Nanobody design against a Trifolium subterraneum TF-B3 domain-containing protein

The target, a TF-B3 domain-containing protein from Trifolium subterraneum (possibly one domain of it): MGSPTQTFSLRMQGGFMTGYIENQTLQKDFATYVRRSGYKSLRLFGRQGTEVICSVLIRNYPKKHATKIGEGWKDFIVVNLYAAGDILNFKFVNKEQSNVMRVYKV

The starting nanobody, numbered sequentially along the chain: QVQLQESGGGLVQAGGSLRLSCTVSGRLSSNSLLGWFRQAAGKGREFVAAMYWNKPKPYHTDSVKGRFTISKDSAKNTMYLQMNSLKPEDTAVYYCAHLTPDYGYSYRGPSINWGQGTQVTVSS

The predicted pose of the binder on its target:
Amino acid sequence: MGSPTQTFSLRMQGGFMTGYIENQTLQKDFATYVRRSGYKSLRLFGRQGTEVICSVLIRNYPKKHATKIGEGWKDFIVVNLYAAGDILNFKFVNKEQSNVMRVYKV
Amino acid sequence: QVQLQESGGGLVQAGGSLRLSCTVSGRLSSNSLLGWFRQAAGKGREFVAAMYWNKPKPYHTDSVKGRFTISKDSAKNTMYLQMNSLKPEDTAVYYCAHLTPDYGYSYRGPSINWGQGTQVTVSS
């Protein structure tokens, strides 16, 4: 049974209280998908096709697990001219065993 | 603040090559991100390529990957864009840019210091 292409949305962080563009926290469904897939990195393509390889950070705190896009994220948002508050859709390019995602600004 | 001066644009037939230069005056840190953007008539500026000044990690947009190569000569403080296999759709004004993350209460994208631009025209 074929499945549709997985697509996830998130709001780019980077405001005063969130402060930082070095990484991006993933939302529950996106975080769960990435964690279950076992990816150590994501290959992100912006709308114009700029590829940046970003690490996956998984943190196991006593209260809460966090999954983030880490090293590479700052380069990705800078070269694609994204800003805090932008809504980004992440679409996996290939369904199975692929860490490649195309990213669109909504 | 750095200053950027482009050169090397011109008219070329499809399939031809050009090398653009961007001479940088002022101080660049090892973590300076420099790049090329282009703007076709009636369109916005689009990313072409970028690299950190002292890291071997270039970025290229898909439409130029394999055809364009960004590079530098640190001794001359010059960044280059080698453009091969040129197509009419590559026709644009090409801008050298220095991109610096601009933090504040909210990240609004990088501060961009632009060069004056150099015209590249590719005839069919």

Every structure and binding effect described here was predicted by computation, not measured.

Trial 1 made the swaps P101M and Y103T in CDR3, and computed binding stayed level. Met101 rested against target Lys74, which the proline had only grazed, while Thr103 gave up the tyrosine's contact with target Ile21 and hydrogen bond to Glu22. Gain and loss may have cancelled, and the starting design remained the parent sequence.

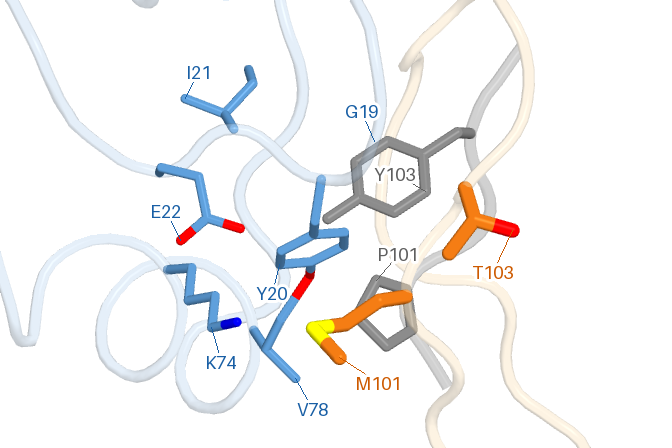
P101M and Y103T near target Ile21, Glu22 and Lys74, with old side chains gray, new ones orange and target residues blue. The close-ups each come from a single predicted structure, whose polar contacts are dashed; the discussion ignores those that don't recur across predictions.

In trial 2, Y59K and Y107F were predicted to diminish binding and were dropped. Tyr59 in CDR2 had lain against target Val52 and hydrogen-bonded to Asp75, while Tyr107 in CDR3 had occupied a hydrophobic patch at target Met12, Ile21, Ile77 and Ala83. The variant could not be placed reliably, so its contacts were unknown.

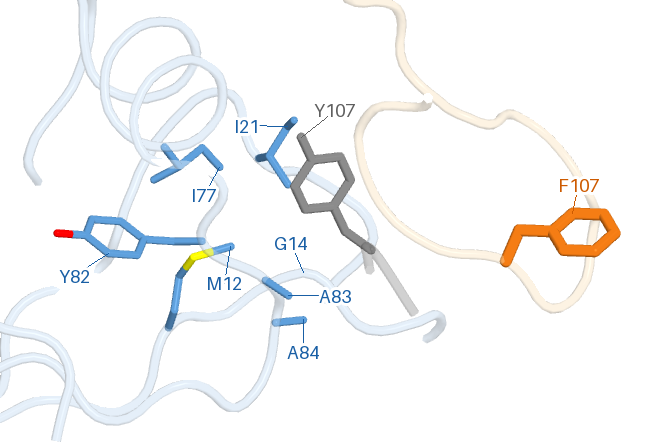
Y107F laid onto the earlier design's pose, with target Met12, Ile21, Ile77 and Ala83.

Trial 3 combined Y52R, T100I and P101L, and the modelled interaction got stronger. In CDR2, Arg52 turned a hydrogen bond with target Asp75 into a salt bridge, despite the like charge of target Lys74 nearby, and binder Lys55 paired with target Glu71. Leu101 settled against target Ile21, Lys74 and Val78, where proline had hardly reached, while Ile100 made no lasting contact. Charge pairing and fuller hydrophobic contact probably both helped. This became the parent sequence.

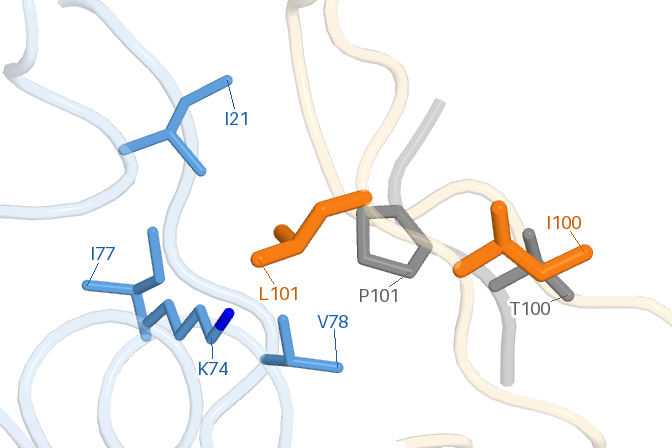
P101L and T100I with target Ile21, Lys74, Ile77 and Val78.

With R52T and Y59R, trial 4 scored far below the parent sequence in predicted binding and was discarded. No dependable pose emerged. The swaps replaced both CDR2 side chains that had bonded to target Asp75, a plausible cause of the drop.

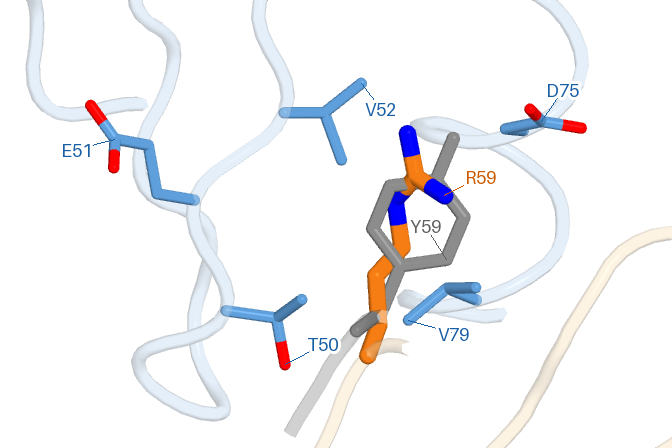
Y59R with target Thr50, Glu51, Val52, Asp75 and Val79.

Trial 5 tested Y59D, Y103H, Y107L and R108Q; the predicted effect was negative, and none was kept. Asp59 lost the tyrosine's hold on target Val52 and Asp75, and its charge likely suited that acidic neighbour poorly. The binder shifted, Leu107 touched target Ala84 instead of Ile21, and Gln108 lacked the arginine's backbone hydrogen bond to Ala84. Binder position 103 stayed out of contact.

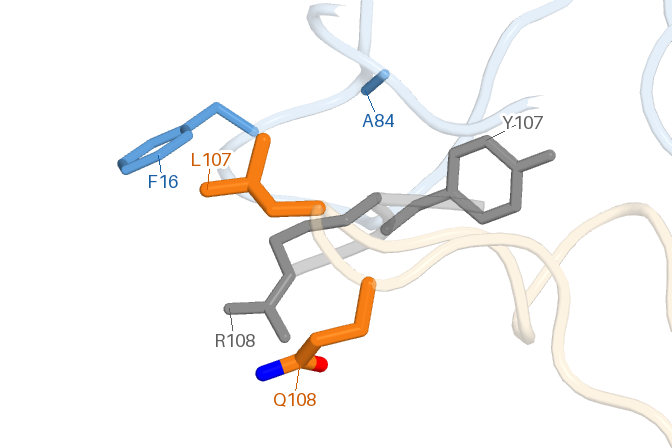
Y107L and R108Q with target Phe16 and Ala84, the old binder laid onto the new pose.

Trial 6 brought G104E, Y105H, G109N and P110T into CDR3, with no clear change in computed binding. The first three positions had little contact before or after. Thr110 kept the proline's contact with target Val78 but lost Leu81. This stretch seemed tolerant, and the parent sequence stood.

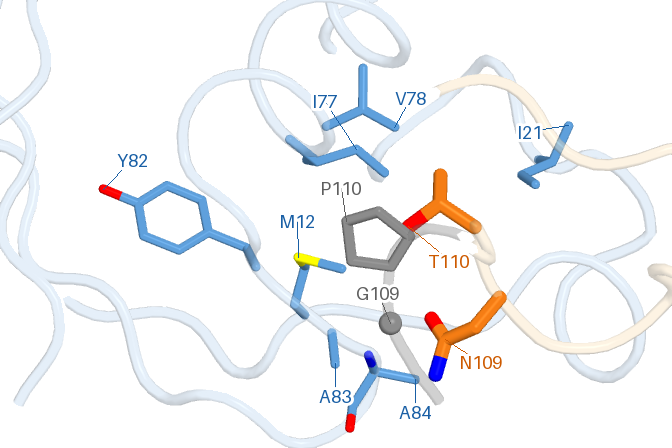
P110T and G109N near target Val78, Tyr82, Ala83 and Ala84.

For L33S, L101T and G104A in trial 7, computed binding went down, and the swaps were set aside. The pose moved. Ser33 in CDR1 still met target Val78, but Thr101 lost that residue while keeping Ile21 and Lys74, and Ala104 only brushed target Phe16. Smaller, polar side chains may have covered the hydrophobic face of the target helix less well than the leucines.

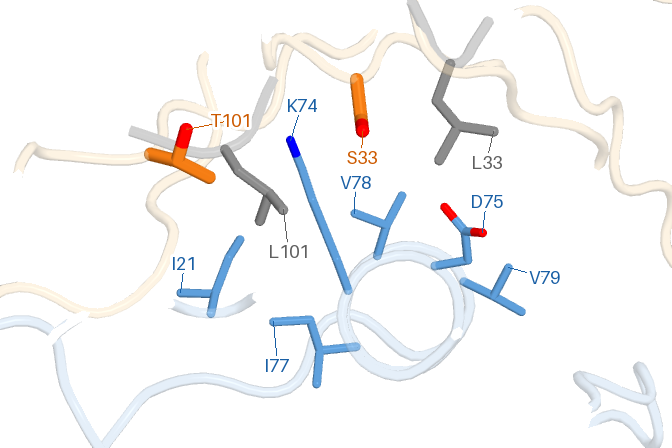
L101T and L33S with target Ile21, Lys74, Asp75 and Val78.

Trial 8, with Y105F, R108E and I112T, scored about even with the parent sequence in predicted binding and did not replace it. Phe105 entered the target's patch at Met12, Ile21, Ile77 and Ala83, which Tyr105 had not reached. However, Glu108 lost the backbone bond to target Ala84, binder Tyr107 left Ile21, and Thr112 largely withdrew from target Leu81. These losses may have offset the ring's new contacts.

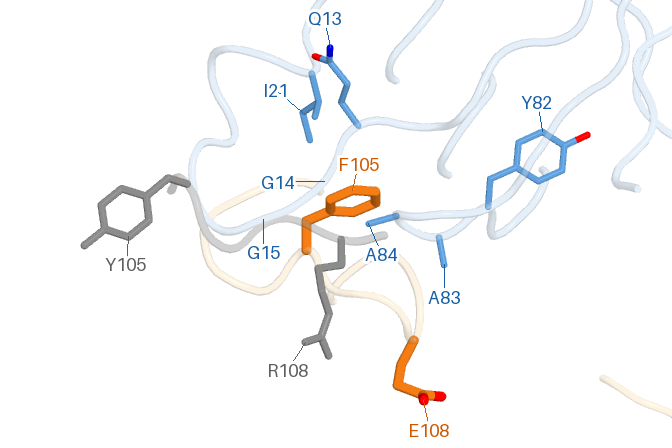
Y105F and R108E near target Gly14, Ile21, Ala83 and Ala84, the old binder laid onto the new pose.

In trial 9, R52Y, Y105P, Y107W and R108E made the modelled interaction weaker and were not retained. Pro105 met target Phe16, Trp107 added Tyr20 and Ala84 to the earlier Ile21 contact, and Glu108 preserved the backbone bond to Ala84. Tyr52, though, went back to a hydrogen bond with target Asp75, and binder Lys55 lost target Glu71. The missing salt bridges were a likely cost.

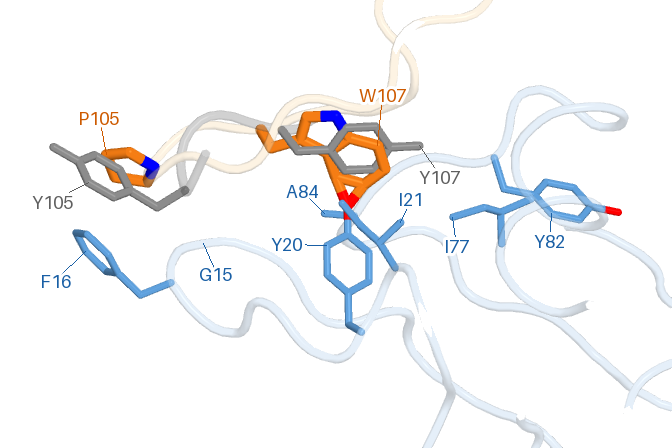
Y107W and Y105P near target Phe16, Tyr20, Ile21 and Ala84.

Trial 10 introduced P58T, Y103F, Y105P and Y107W, which together were predicted to boost binding and formed the new parent sequence. Phe103 lay against target Met17, Thr18 and Lys74, where the tyrosine had made no lasting contact. Trp107 spread its larger ring over target Met12, Met17, Ile77, Ala83 and Ala84, while Thr58 and Pro105 stayed clear. Burying both rings probably helped. Trial 9 had also carried Pro105 and Trp107, so any benefit from them apparently depended on the other residues present.

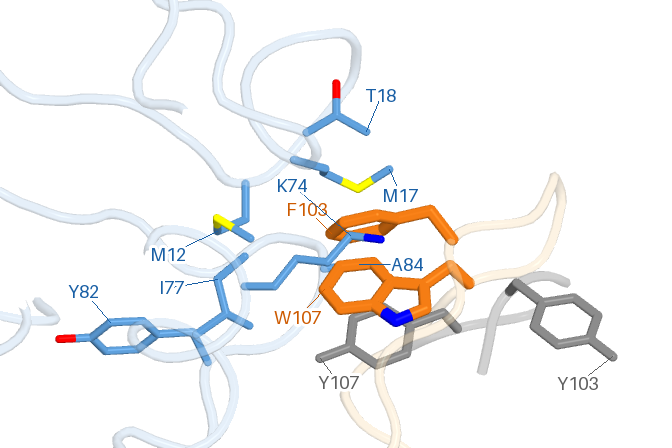
Y107W and Y103F with target Met12, Met17, Thr18, Lys74, Ile77 and Ala84.

The swaps in trial 11 were K57H, Y59R, L101D and G109I, and computed binding fell sharply. The rejected variant had no trustworthy pose. Binder Lys57 and Gly109 had been marginal, so likelier causes were losing Tyr59 and putting a charge where Leu101 had covered target Ile77 and Val78.

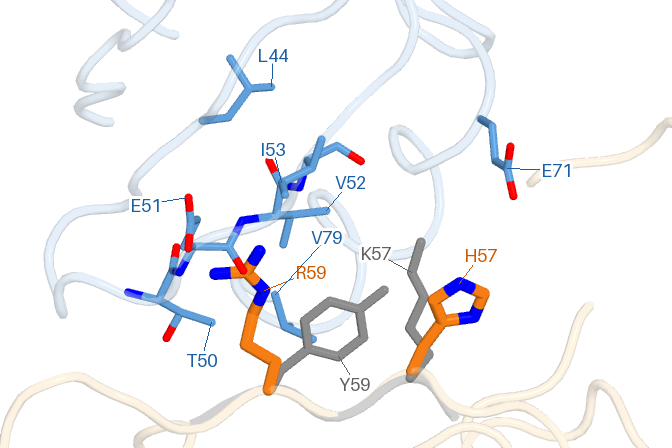
Y59R and K57H laid onto the earlier design's pose, near target Glu51, Val52 and Glu71.

Trial 12 tried K57E, L99I, F103I and R108Y, with a strongly negative predicted effect, leaving the parent sequence in place. Ile99 still met target Val78, but Ile103 lost the ring's contacts with target Met17, Thr18 and Lys74, and Tyr108 lost the backbone bond to Ala84. Glu57 made no contact and may have been repelled by target Glu71 and Asp75, which the lysine had skimmed.

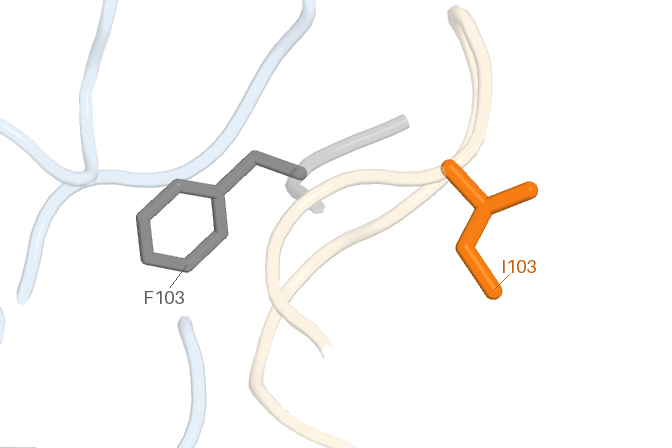
F103I, the old binder laid onto the new pose, with no target residue close enough to draw.

After L33N, Y59V, F103W and R108L in trial 13, the modelled interaction got much weaker, and nothing was carried forward. The parent sequence had used these positions to reach target Val78, Asp75, Met17 and Ala84, respectively. Valine could not supply Tyr59's hydrogen bond, but without a credible pose no single swap could be blamed.

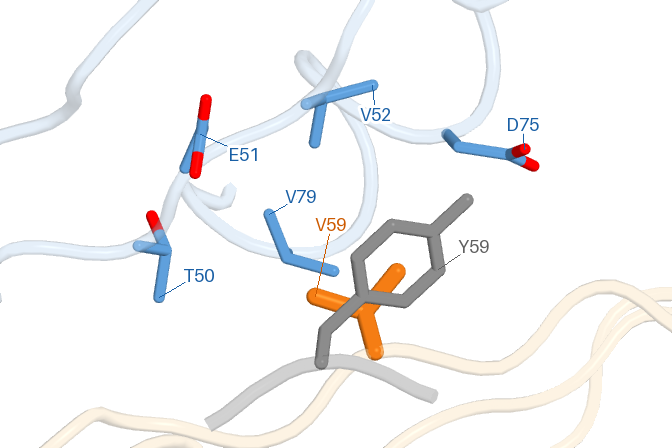
Y59V with target Thr50, Glu51, Val52, Asp75 and Val79.

Trial 14 paired S32P in CDR1 with S111E in CDR3, and computed binding went up, making this the parent sequence. Neither position held the target before or after, so direct contacts did not explain the gain. The loops may have settled differently: binder Lys55 regained target Glu71, Leu99 reached Val79, and Leu101 formed a backbone hydrogen bond to Lys74, although some other contacts lapsed.

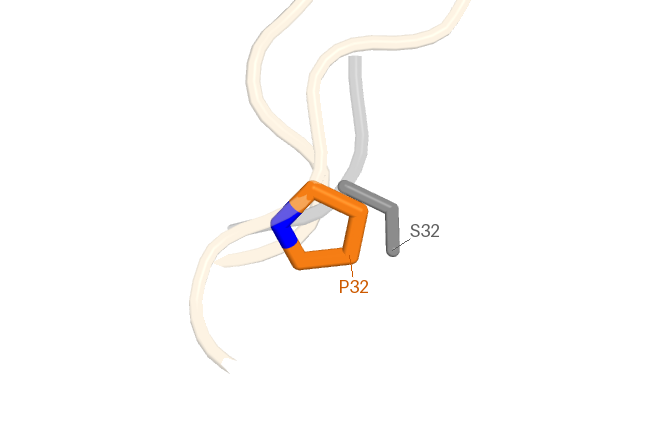
S32P, with no target residue close enough to draw.

Trial 15 made Y59W, I100Y, R108K and I112Q, which were predicted to diminish binding greatly and were abandoned. Trp59 touched target Asp75 and Val79 but lost Val52 and the hydrogen bond, suggesting that a ring alone could not replace tyrosine. Tyr100 made no contact, Lys108 kept the backbone bond to target Ala84, and Gln112 met Leu81. The contacts gained in trial 14 disappeared.

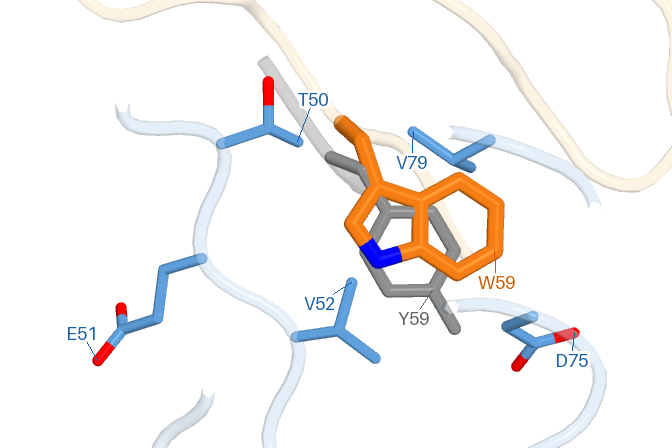
Y59W with target Thr50, Glu51, Val52, Asp75 and Val79.

In trial 16, R52K, L101Y and D102S scored below the parent sequence in predicted binding and were not adopted. Lys52 maintained the salt bridge to target Asp75, and binder position 102 remained out of contact. Tyr101 added target Ile21 but lost the backbone bond to Lys74, while binder Phe103 came away from target Ile77 and Val78. The bulkier residue may have displaced its neighbour.

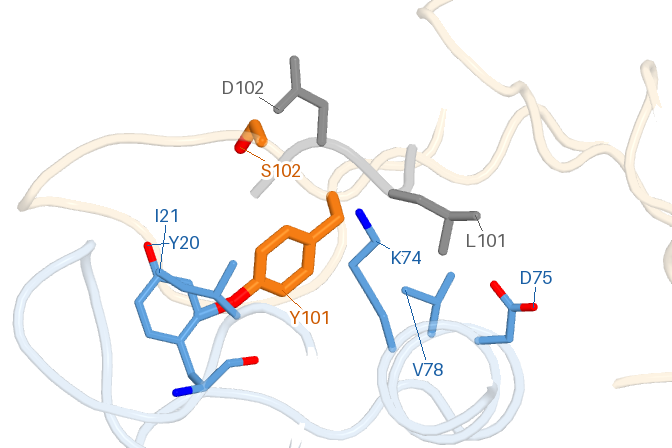
L101Y and D102S near target Ile21, Lys74, Asp75 and Val78.

The best design came from trial 14 and carried S32P, Y52R, P58T, T100I, P101L, Y103F, Y105P, Y107W and S111E. It scored far above the start in predicted binding, with moderate confidence in the modelled interface.

Its sequence: QVQLQESGGGLVQAGGSLRLSCTVSGRLSSNPLLGWFRQAAGKGREFVAAMRWNKPKTYHTDSVKGRFTISKDSAKNTMYLQMNSLKPEDTAVYYCAHLILDFGPSWRGPEINWGQGTQVTVSS

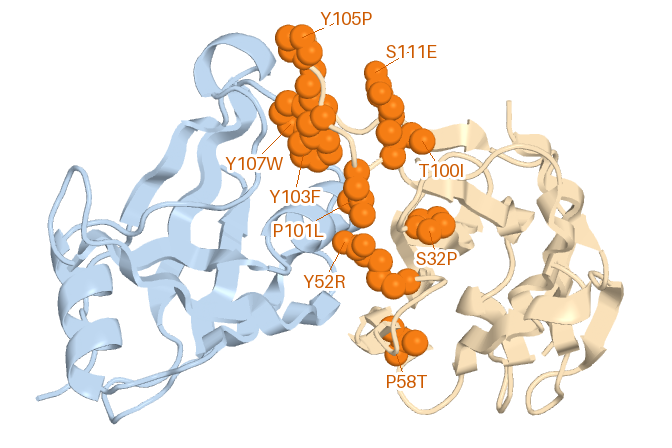
The final complex, with the target pale blue, the binder pale orange and side chains that differ from the start as orange spheres.

Overall, the predictions favored hydrophobic cover for the target helix around Ile77, Val78 and Val79 and the patch beside it. Binder Leu99, Leu101 and Phe103 covered the helix, Trp107 filled the patch at target Met12, Ile21 and Ala83, and Pro110 reached target Val78 and Leu81. Backbone hydrogen bonds from binder Pro105, Trp107 and Arg108 tied CDR3 to target Phe16, Gly15 and Ala84. At the target's acidic edge, the predictions favored Tyr59 and Arg52 against Asp75, with binder Lys55 and Lys65 pairing with target Glu71 and Glu51. Framework Phe37, Phe47 and Asp62 extended the interface to target Leu81, Val79 and Gln48.

The predictions most consistently disfavored replacing binder Tyr59, as every variant that did so fell behind. They also argued against losing Arg52, placing polar or bulky residues at binder position 101, removing the ring from Phe103, and adding acidic residues near target Glu71 and Asp75. Because swaps always came in groups, these preferences for individual positions remained inferences.